Target, a transcriptional regulator from unclassified Streptomyces: MNATLASLDAPLRVLRIFAAEFPHLPAPCVRVTTIWPDRLELAFHDDLAAFESWREALDIAPESVSHDVQNGGRTHRLETEVDHAGARLKLVGYTRIPTVDDARSWVGAAS
Starting binder, a nanobody numbered sequentially along its chain: QVQLQESGGGLVQAGGSLRLSCAASGNISSLLVMGWYRQAPGKEREFVAAIDFAGRTLYADSVKGRFTISRDNAKNTVYLQMNSLKPEDTAVYYCASVDLNYWGQGTQVTVSS

The predicted pose of the binder on its target:
Amino acid sequence: MNATLASLDAPLRVLRIFAAEFPHLPAPCVRVTTIWPDRLELAFHDDLAAFESWREALDIAPESVSHDVQNGGRTHRLETEVDHAGARLKLVGYTRIPTVDDARSWVGAAS
Amino acid sequence: QVQLQESGGGLVQAGGSLRLSCAASGNISSLLVMGWYRQAPGKEREFVAAIDFAGRTLYADSVKGRFTISRDNAKNTVYLQMNSLKPEDTAVYYCASVDLNYWGQGTQVTVSS
Repeated sequence: MNATLASLDAPLRVLRIFAAEFPHLPAPCVRVTTIWPDRLELAFHDDLAAFESWREALDIAPESVSHDVQNGGRTHRLETEVDHAGARLKLVGYTRIPTVDDARSWVGAAS
Repeated sequence: QVQLQESGGGLVQAGGSLRLSCAASGNISSLLVMGWYRQAPGKEREFVAAIDFAGRTLYADSVKGRFTISRDNAKNTVYLQMNSLKPEDTAVYYCASVDLNYWGQGTQVTVSS
């Protein structure tokens, strides 16, 4: 059926609770959408330490964190999804794999 | 704070096998994803394999079916079993903690014809 603003109540309520309980944690990029109206997504870009801080604070098991590799192996994505206080909570983190020093060395070494 | 030490490299004939090990020490409470990378002379460092905390694995296309990554969380150790080795697998192999961005110093693997 069509989503109304009331259908977003769970993720918005959970976000407000997090703002009250974890004011010192690194701020995520937050996503709430009518496509998945019960989902609260917290995203972390090039800051997997922030992802870990939130995972630990929320007591999410490390075994639940899945991993994917993108962009020819240069980008890793970590994610986990759990039910929390009536919402579907998704944490997702991205980081690039350091290859810069090796690429720069090729020019110098080839001579 | 985390130290990674690779071992198990060496010289092997094409078609042979080697098993690499990577021991992690120090403050290691959050090794969610461990991986292997390799770098051949004159080339960029490339992804080989990764394993998450639950043991789920990912492989580069060039090594699928020949290499197997595994981990022992109790020992904080990651392994790379390399079978059916080819000369193009010749490289320095690096162990890494992907989520913490720590790297080992590398171990040389040389595959001769």

Every structure and every outcome below is a computer model's prediction, and none has been tested in the lab.

Trial 1: L32R

Q: Does L32R make this binder stickier to the target?

A: No, it is predicted to be less sticky. The starting design is our first reference, and it stays the reference. Its L32, in CDR1, rests against the target's E52, P62, V65 and L78. The model can't place the R32 mutant with confidence, so there are no new contacts to read. A likely reason is that the long, charged arginine gives up the greasy contact leucine makes with P62, V65 and L78, and the nearby acid E52 does not make up for it.

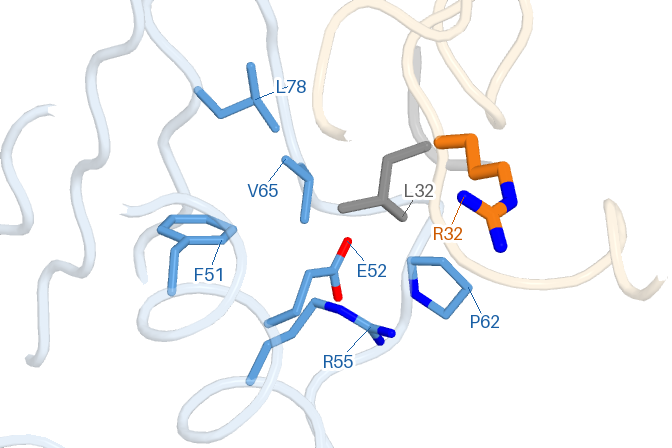
L32R on the binder, laid onto the reference's pose, with the old side chain gray, the new one orange and target residues including E52, P62, V65 and L78 in blue. These views use one predicted model apiece and draw its polar contacts as dashes; the text follows the consensus of the predictions, so the two can differ.

Trial 2: A50Q

Q: Could you give me your best estimate of whether A50Q strengthens, weakens or preserves binding to the target?

A: It weakens binding, by this estimate, so the reference stays as it was. A50 sits in CDR2, where its small side chain only grazes the target's H67 and H76. The Q50 mutant has no reliably modelled position. Glutamine is much larger than alanine, so crowding against the two histidines is a reasonable guess, though no contact confirms it.

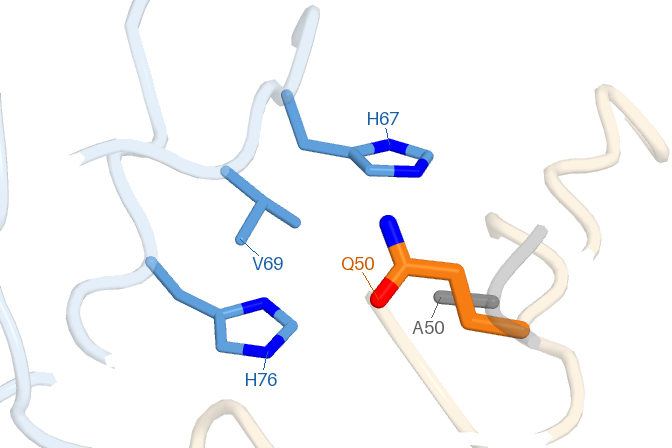
A50Q on the binder, with target residues H67, V69 and H76.

Trial 3: D99E

Q: What does D99E do to the binder's affinity for the target?

A: It raises it, according to the prediction, and D99E is carried into the reference. In CDR3, D99 holds its negative charge close to the target's E52, which is also negative. In the mutant, E99 lies against the target's L48 instead, and the close approach to E52 is no longer seen. The charge is still there, but glutamate is longer. The gain may come from easing the repulsion while adding contact with L48.

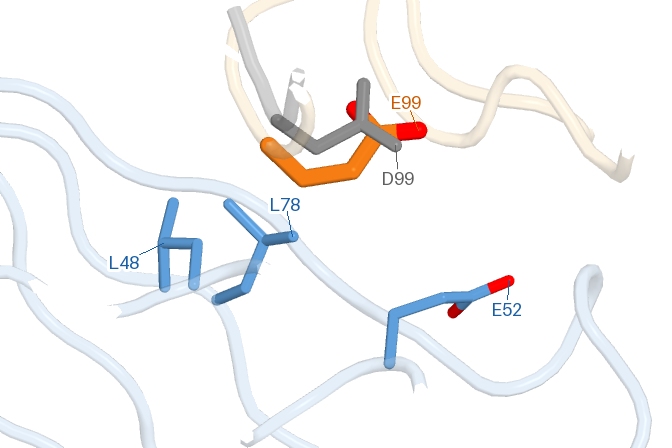
D99E on the binder, with target residues L48, E52 and L78.

Trial 4: F53Y

Q: Is F53Y tolerated without loss of affinity?

A: Yes, it is predicted to be tolerated, with affinity about unchanged. The reference keeps F53. This CDR2 residue sits against the target's P62 and E63, and Y53 touches the same pair. Tyrosine is phenylalanine with a hydroxyl added, so the aromatic ring probably does the same job in both. The hydroxyl makes no new contact here.

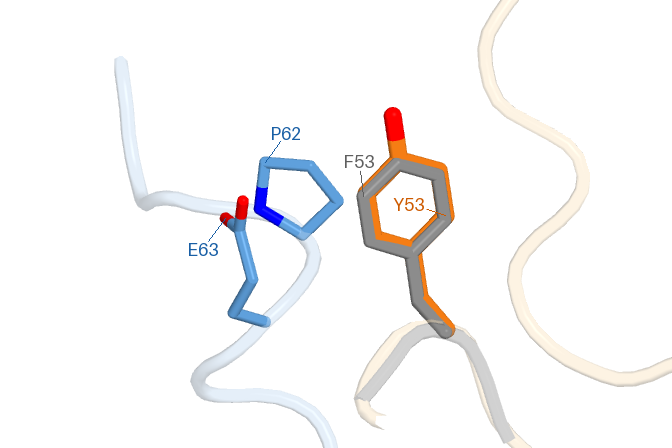
F53Y on the binder, with target residues P62 and E63.

Trial 5: F53G

Q: What's F53G likely to do to binding?

A: It is likely to diminish it, and by a large margin. F53 stays in the reference. Glycine has no side chain to replace the ring that covers the target's P62 and E63, and the model finds no dependable position for the mutant. Losing that whole contact surface is the simplest explanation. Glycine also loosens the backbone, which could add to the damage.

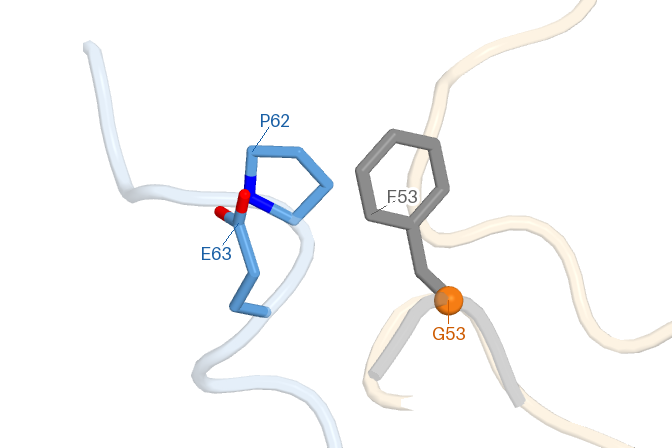
F53G on the binder, laid onto the reference's pose, with target residues P62 and E63.

Trial 6: F53L

Q: If we make F53L, do we lose affinity?

A: Yes, affinity is predicted to fall, so F53 stays again. L53 still touches the target's P62 but no longer reaches E63. Elsewhere, the binder's L32 loses its contact with the target's R55. Leucine is greasy like phenylalanine, but it is smaller and has no flat ring. It probably covers less of this patch.

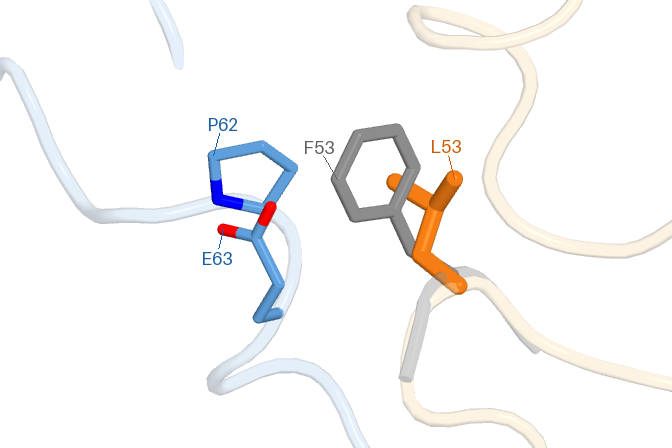
F53L on the binder, with target residues P62 and E63.

Trial 7: L32R, on the current reference

Q: Does L32R make this binder stickier now that the reference carries E99?

A: No, it is predicted to be far less sticky. The reference keeps L32, which now touches the target's R55 as well as E52, P62, V65 and L78. Once more, the model settles on no trustworthy placement for R32. The earlier inference still fits: a charged side chain is a poor replacement for leucine among P62, V65 and L78. R55 is also positive, so repulsion may add to the cost.

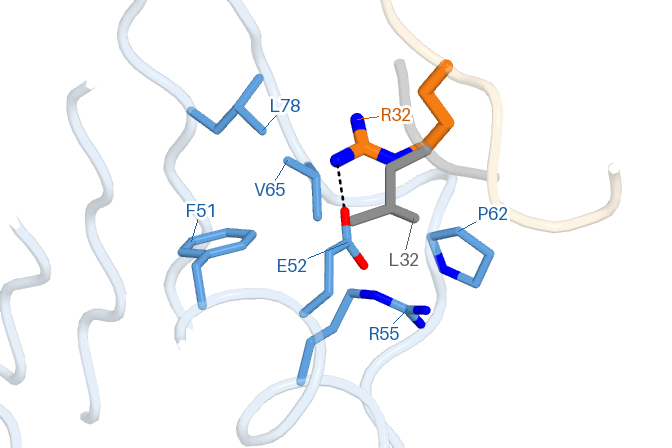
L32R on the binder, with target residues including E52, R55, P62, V65 and L78.

Trial 8: E99F

Q: Could you give me your best estimate of whether E99F strengthens, weakens or preserves binding to the target?

A: It weakens binding, by this estimate, and E99 stays in the reference. E99 lies against the target's L48. Phenylalanine swaps its charge for a bulky ring, and the model is unsure where the mutant sits. The contacts don't explain the result, since a greasy ring beside a leucine could have been expected to fit. Its bulk may be the problem, but that is only a guess.

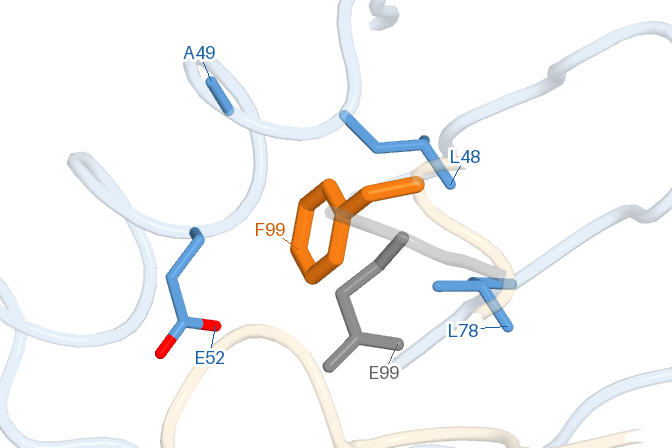
E99F on the binder, with target residues L48, A49, E52 and L78.

Trial 9: D52L

Q: What does D52L do to the binder's affinity for the target?

A: It lowers it, and the predicted drop is large. The reference keeps D52, a CDR2 residue that makes only slight contact with the target's V65. The L52 mutant has no pose the model stands behind. So little contact is at stake in the reference that the old interface can't account for so big a fall, and the reason stays open.

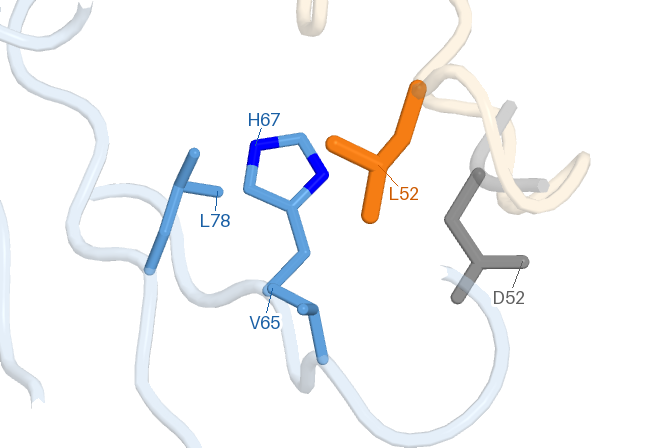
D52L on the binder, with target residues V65, H67 and L78.

Trial 10: L58N

Q: Is L58N tolerated without loss of affinity?

A: Yes, and affinity is even predicted to improve, so L58N joins D99E in the reference. At the end of CDR2, L58 rests against the target's H67, D68 and V69. N58 gives up the contact with D68 but keeps V69 and gains a hydrogen bond to H67. Two of these three target residues are polar, so a side chain that can hydrogen bond probably suits the spot better than a purely greasy one.

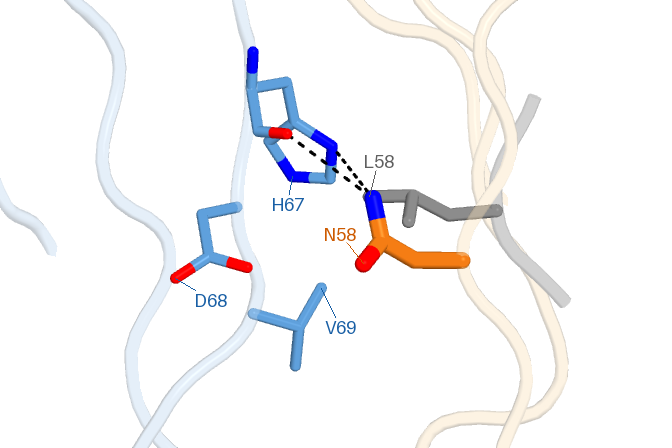
L58N on the binder, with target residues H67, D68 and V69.

Trial 11: L32I

Q: What's L32I likely to do to binding?

A: It is likely to diminish it, so L32 stays in the reference. L32 now touches the target's F51, E52, R55, P62, V65 and L78. I32 holds on to P62, V65 and L78 but loses the other three. A hydrogen bond between the binder's S29 and the target's E56 goes too. Isoleucine is just as greasy as leucine, so the difference is probably one of shape: it branches closer to the backbone and seems to reach less of the surface.

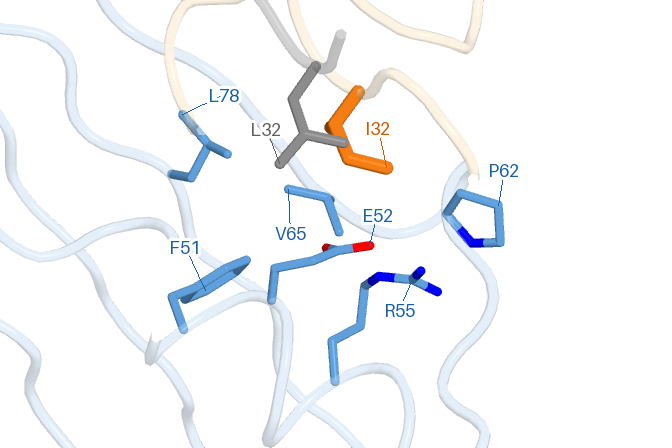
L32I on the binder, with target residues including E52, R55, P62, V65 and L78.

Trial 12: N58D

Q: If we make N58D, do we lose affinity?

A: Yes, affinity is predicted to fall a long way, and N58 stays. N58 hydrogen bonds to the target's H67 and touches V69, while the D58 mutant can't be placed confidently. Asparagine and aspartate are nearly the same size, so the added negative charge is the likeliest culprit. The target's own acid, D68, is close by and would be expected to repel it.

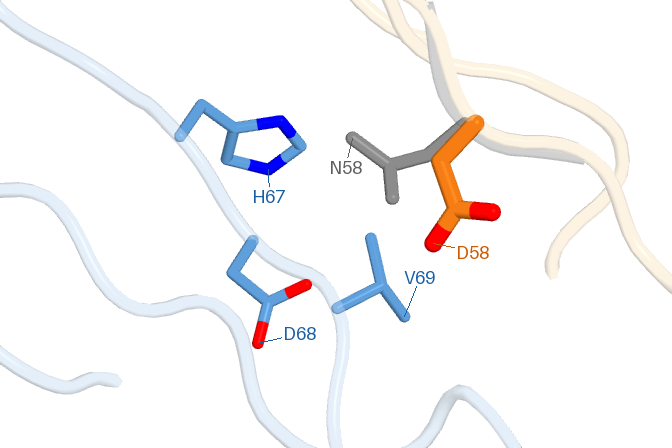
N58D on the binder, laid onto the reference's pose, with target residues H67, D68 and V69.

Trial 13: A54N

Q: Does A54N make this binder stickier to the target?

A: Yes, it is predicted to be stickier, and A54N is added to the reference. A54, in CDR2, just brushes the target's E63. N54 sits firmly against E63, and its side chain hydrogen bonds to that residue's backbone. There is some trading elsewhere: the binder's D52 now touches H67, while N58 loses its hydrogen bond to H67. The new polar contact at E63 probably outweighs that loss.

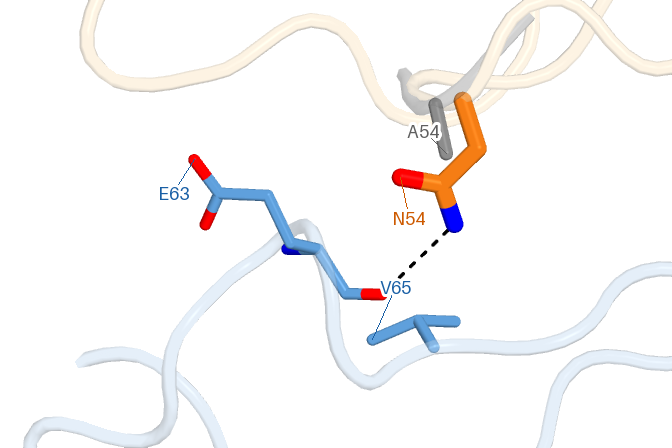
A54N on the binder, with target residues E63 and V65.

Trial 14: D52I

Q: Could you give me your best estimate of whether D52I strengthens, weakens or preserves binding to the target?

A: It strengthens binding, by this estimate, and D52I enters the reference. I52 keeps the contact with the target's H67 and adds L78, a greasy partner that probably suits isoleucine better than a charged aspartate. The whole pose shifts as well. L32 gains L48 but loses R55 and P62, V33 gains H76, F53 gains V65, and S30 loses its hydrogen bond to R55. With so much moving, the gain can't be pinned on I52's own contacts.

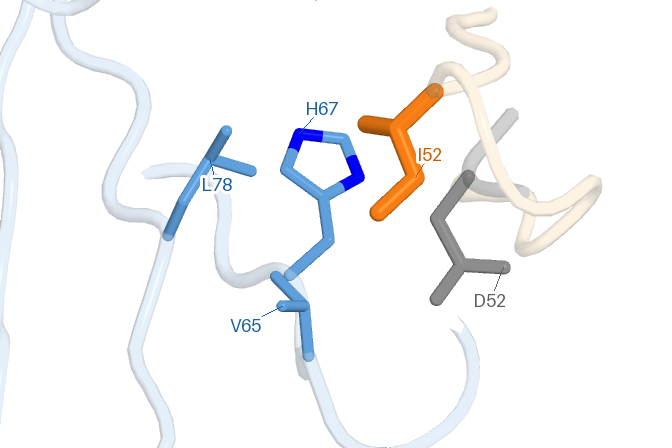
D52I on the binder, with target residues V65, H67 and L78.

Trial 15: F53Y, on the current reference

Q: What does F53Y do to the binder's affinity for the target in the shifted pose?

A: Nothing meaningful; affinity is predicted to hold about steady, and F53 stays in the reference. The contacts do change this time. F53 rests against the target's P62 and V65, while Y53 hydrogen bonds to E52 and R55 and touches E52 and L78. The new polar contacts probably just offset the greasy ones given up.

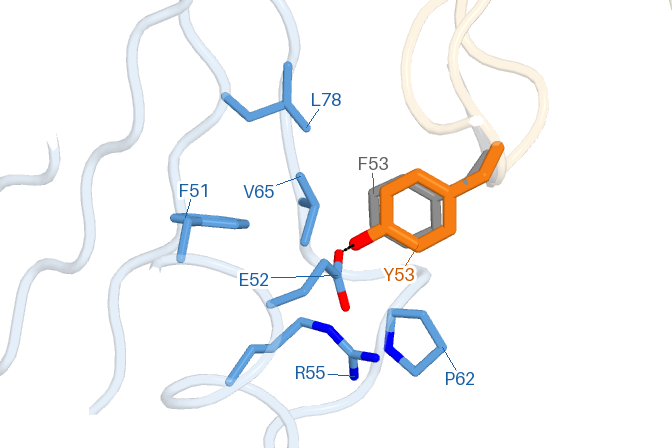
F53Y on the binder, with target residues including E52, R55, P62, V65 and L78.

Trial 16: E99G

Q: Is E99G tolerated without loss of affinity?

A: No, some affinity is predicted to be lost, and E99 stays. E99 lies against the target's L48 and T95. G99 has no side chain, loses L48 and has only a faint contact with T95. The missing contact is the likely reason, perhaps helped by a more flexible loop.

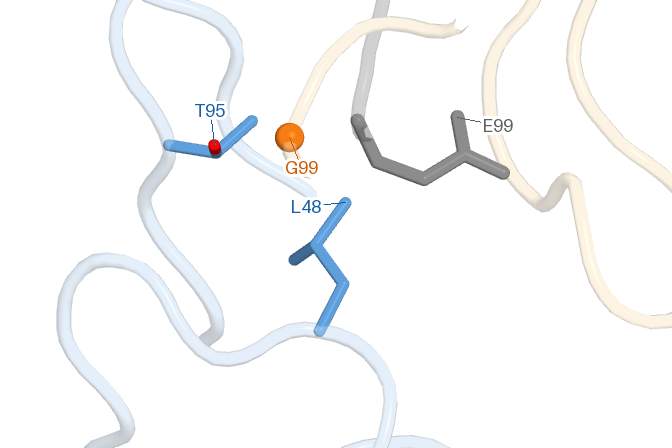
E99G on the binder, with target residues L48 and T95.

The best design

The last reference is the best design overall. It carries D52I + A54N + L58N + D99E and is predicted to bind far better than the starting nanobody.

Best design: QVQLQESGGGLVQAGGSLRLSCAASGNISSLLVMGWYRQAPGKEREFVAAIIFNGRTNYADSVKGRFTISRDNAKNTVYLQMNSLKPEDTAVYYCASVELNYWGQGTQVTVSS

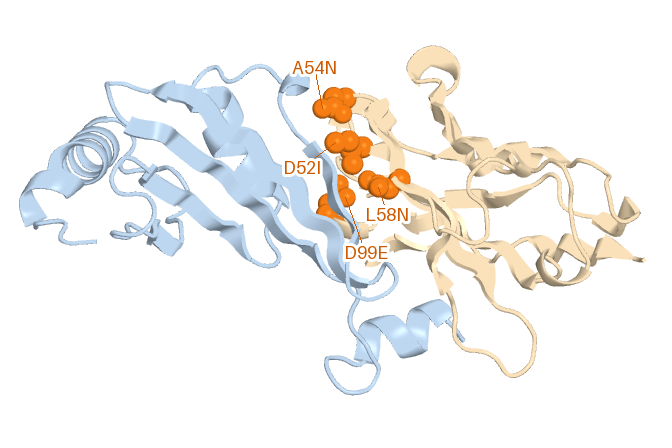
The whole complex, with the target in pale blue, the binder in pale orange and the side chains that differ from the start as orange spheres.

What this target wants from a binder

The predictions favor a greasy centre with polar contacts around it. At position 32, keep leucine: isoleucine ranks lower, and arginine ranks lower both times it is tried. At 53, keep an aromatic ring. Phenylalanine and tyrosine come out about even, leucine is worse and glycine much worse.

Around the target's E63 and H67, the predictions favor neutral polar side chains. Asparagine does well at 54 and 58, but a negative charge at 58, near the target's D68, is best avoided. At 50, stay small.

Position 99 favors glutamate over aspartate, phenylalanine and glycine, so length seems to matter there, while bulk doesn't obviously help. Position 52 calls for caution. Isoleucine helps and leucine hurts badly, but they were tried on different references, so the two can't be compared directly.

Some contacts in the final model were never varied: R56 with the backbones of E63 and V65, Y37 with H76, and W103 with I97 and W106. Leaving them alone is the cautious choice, though their importance is untested even in the model.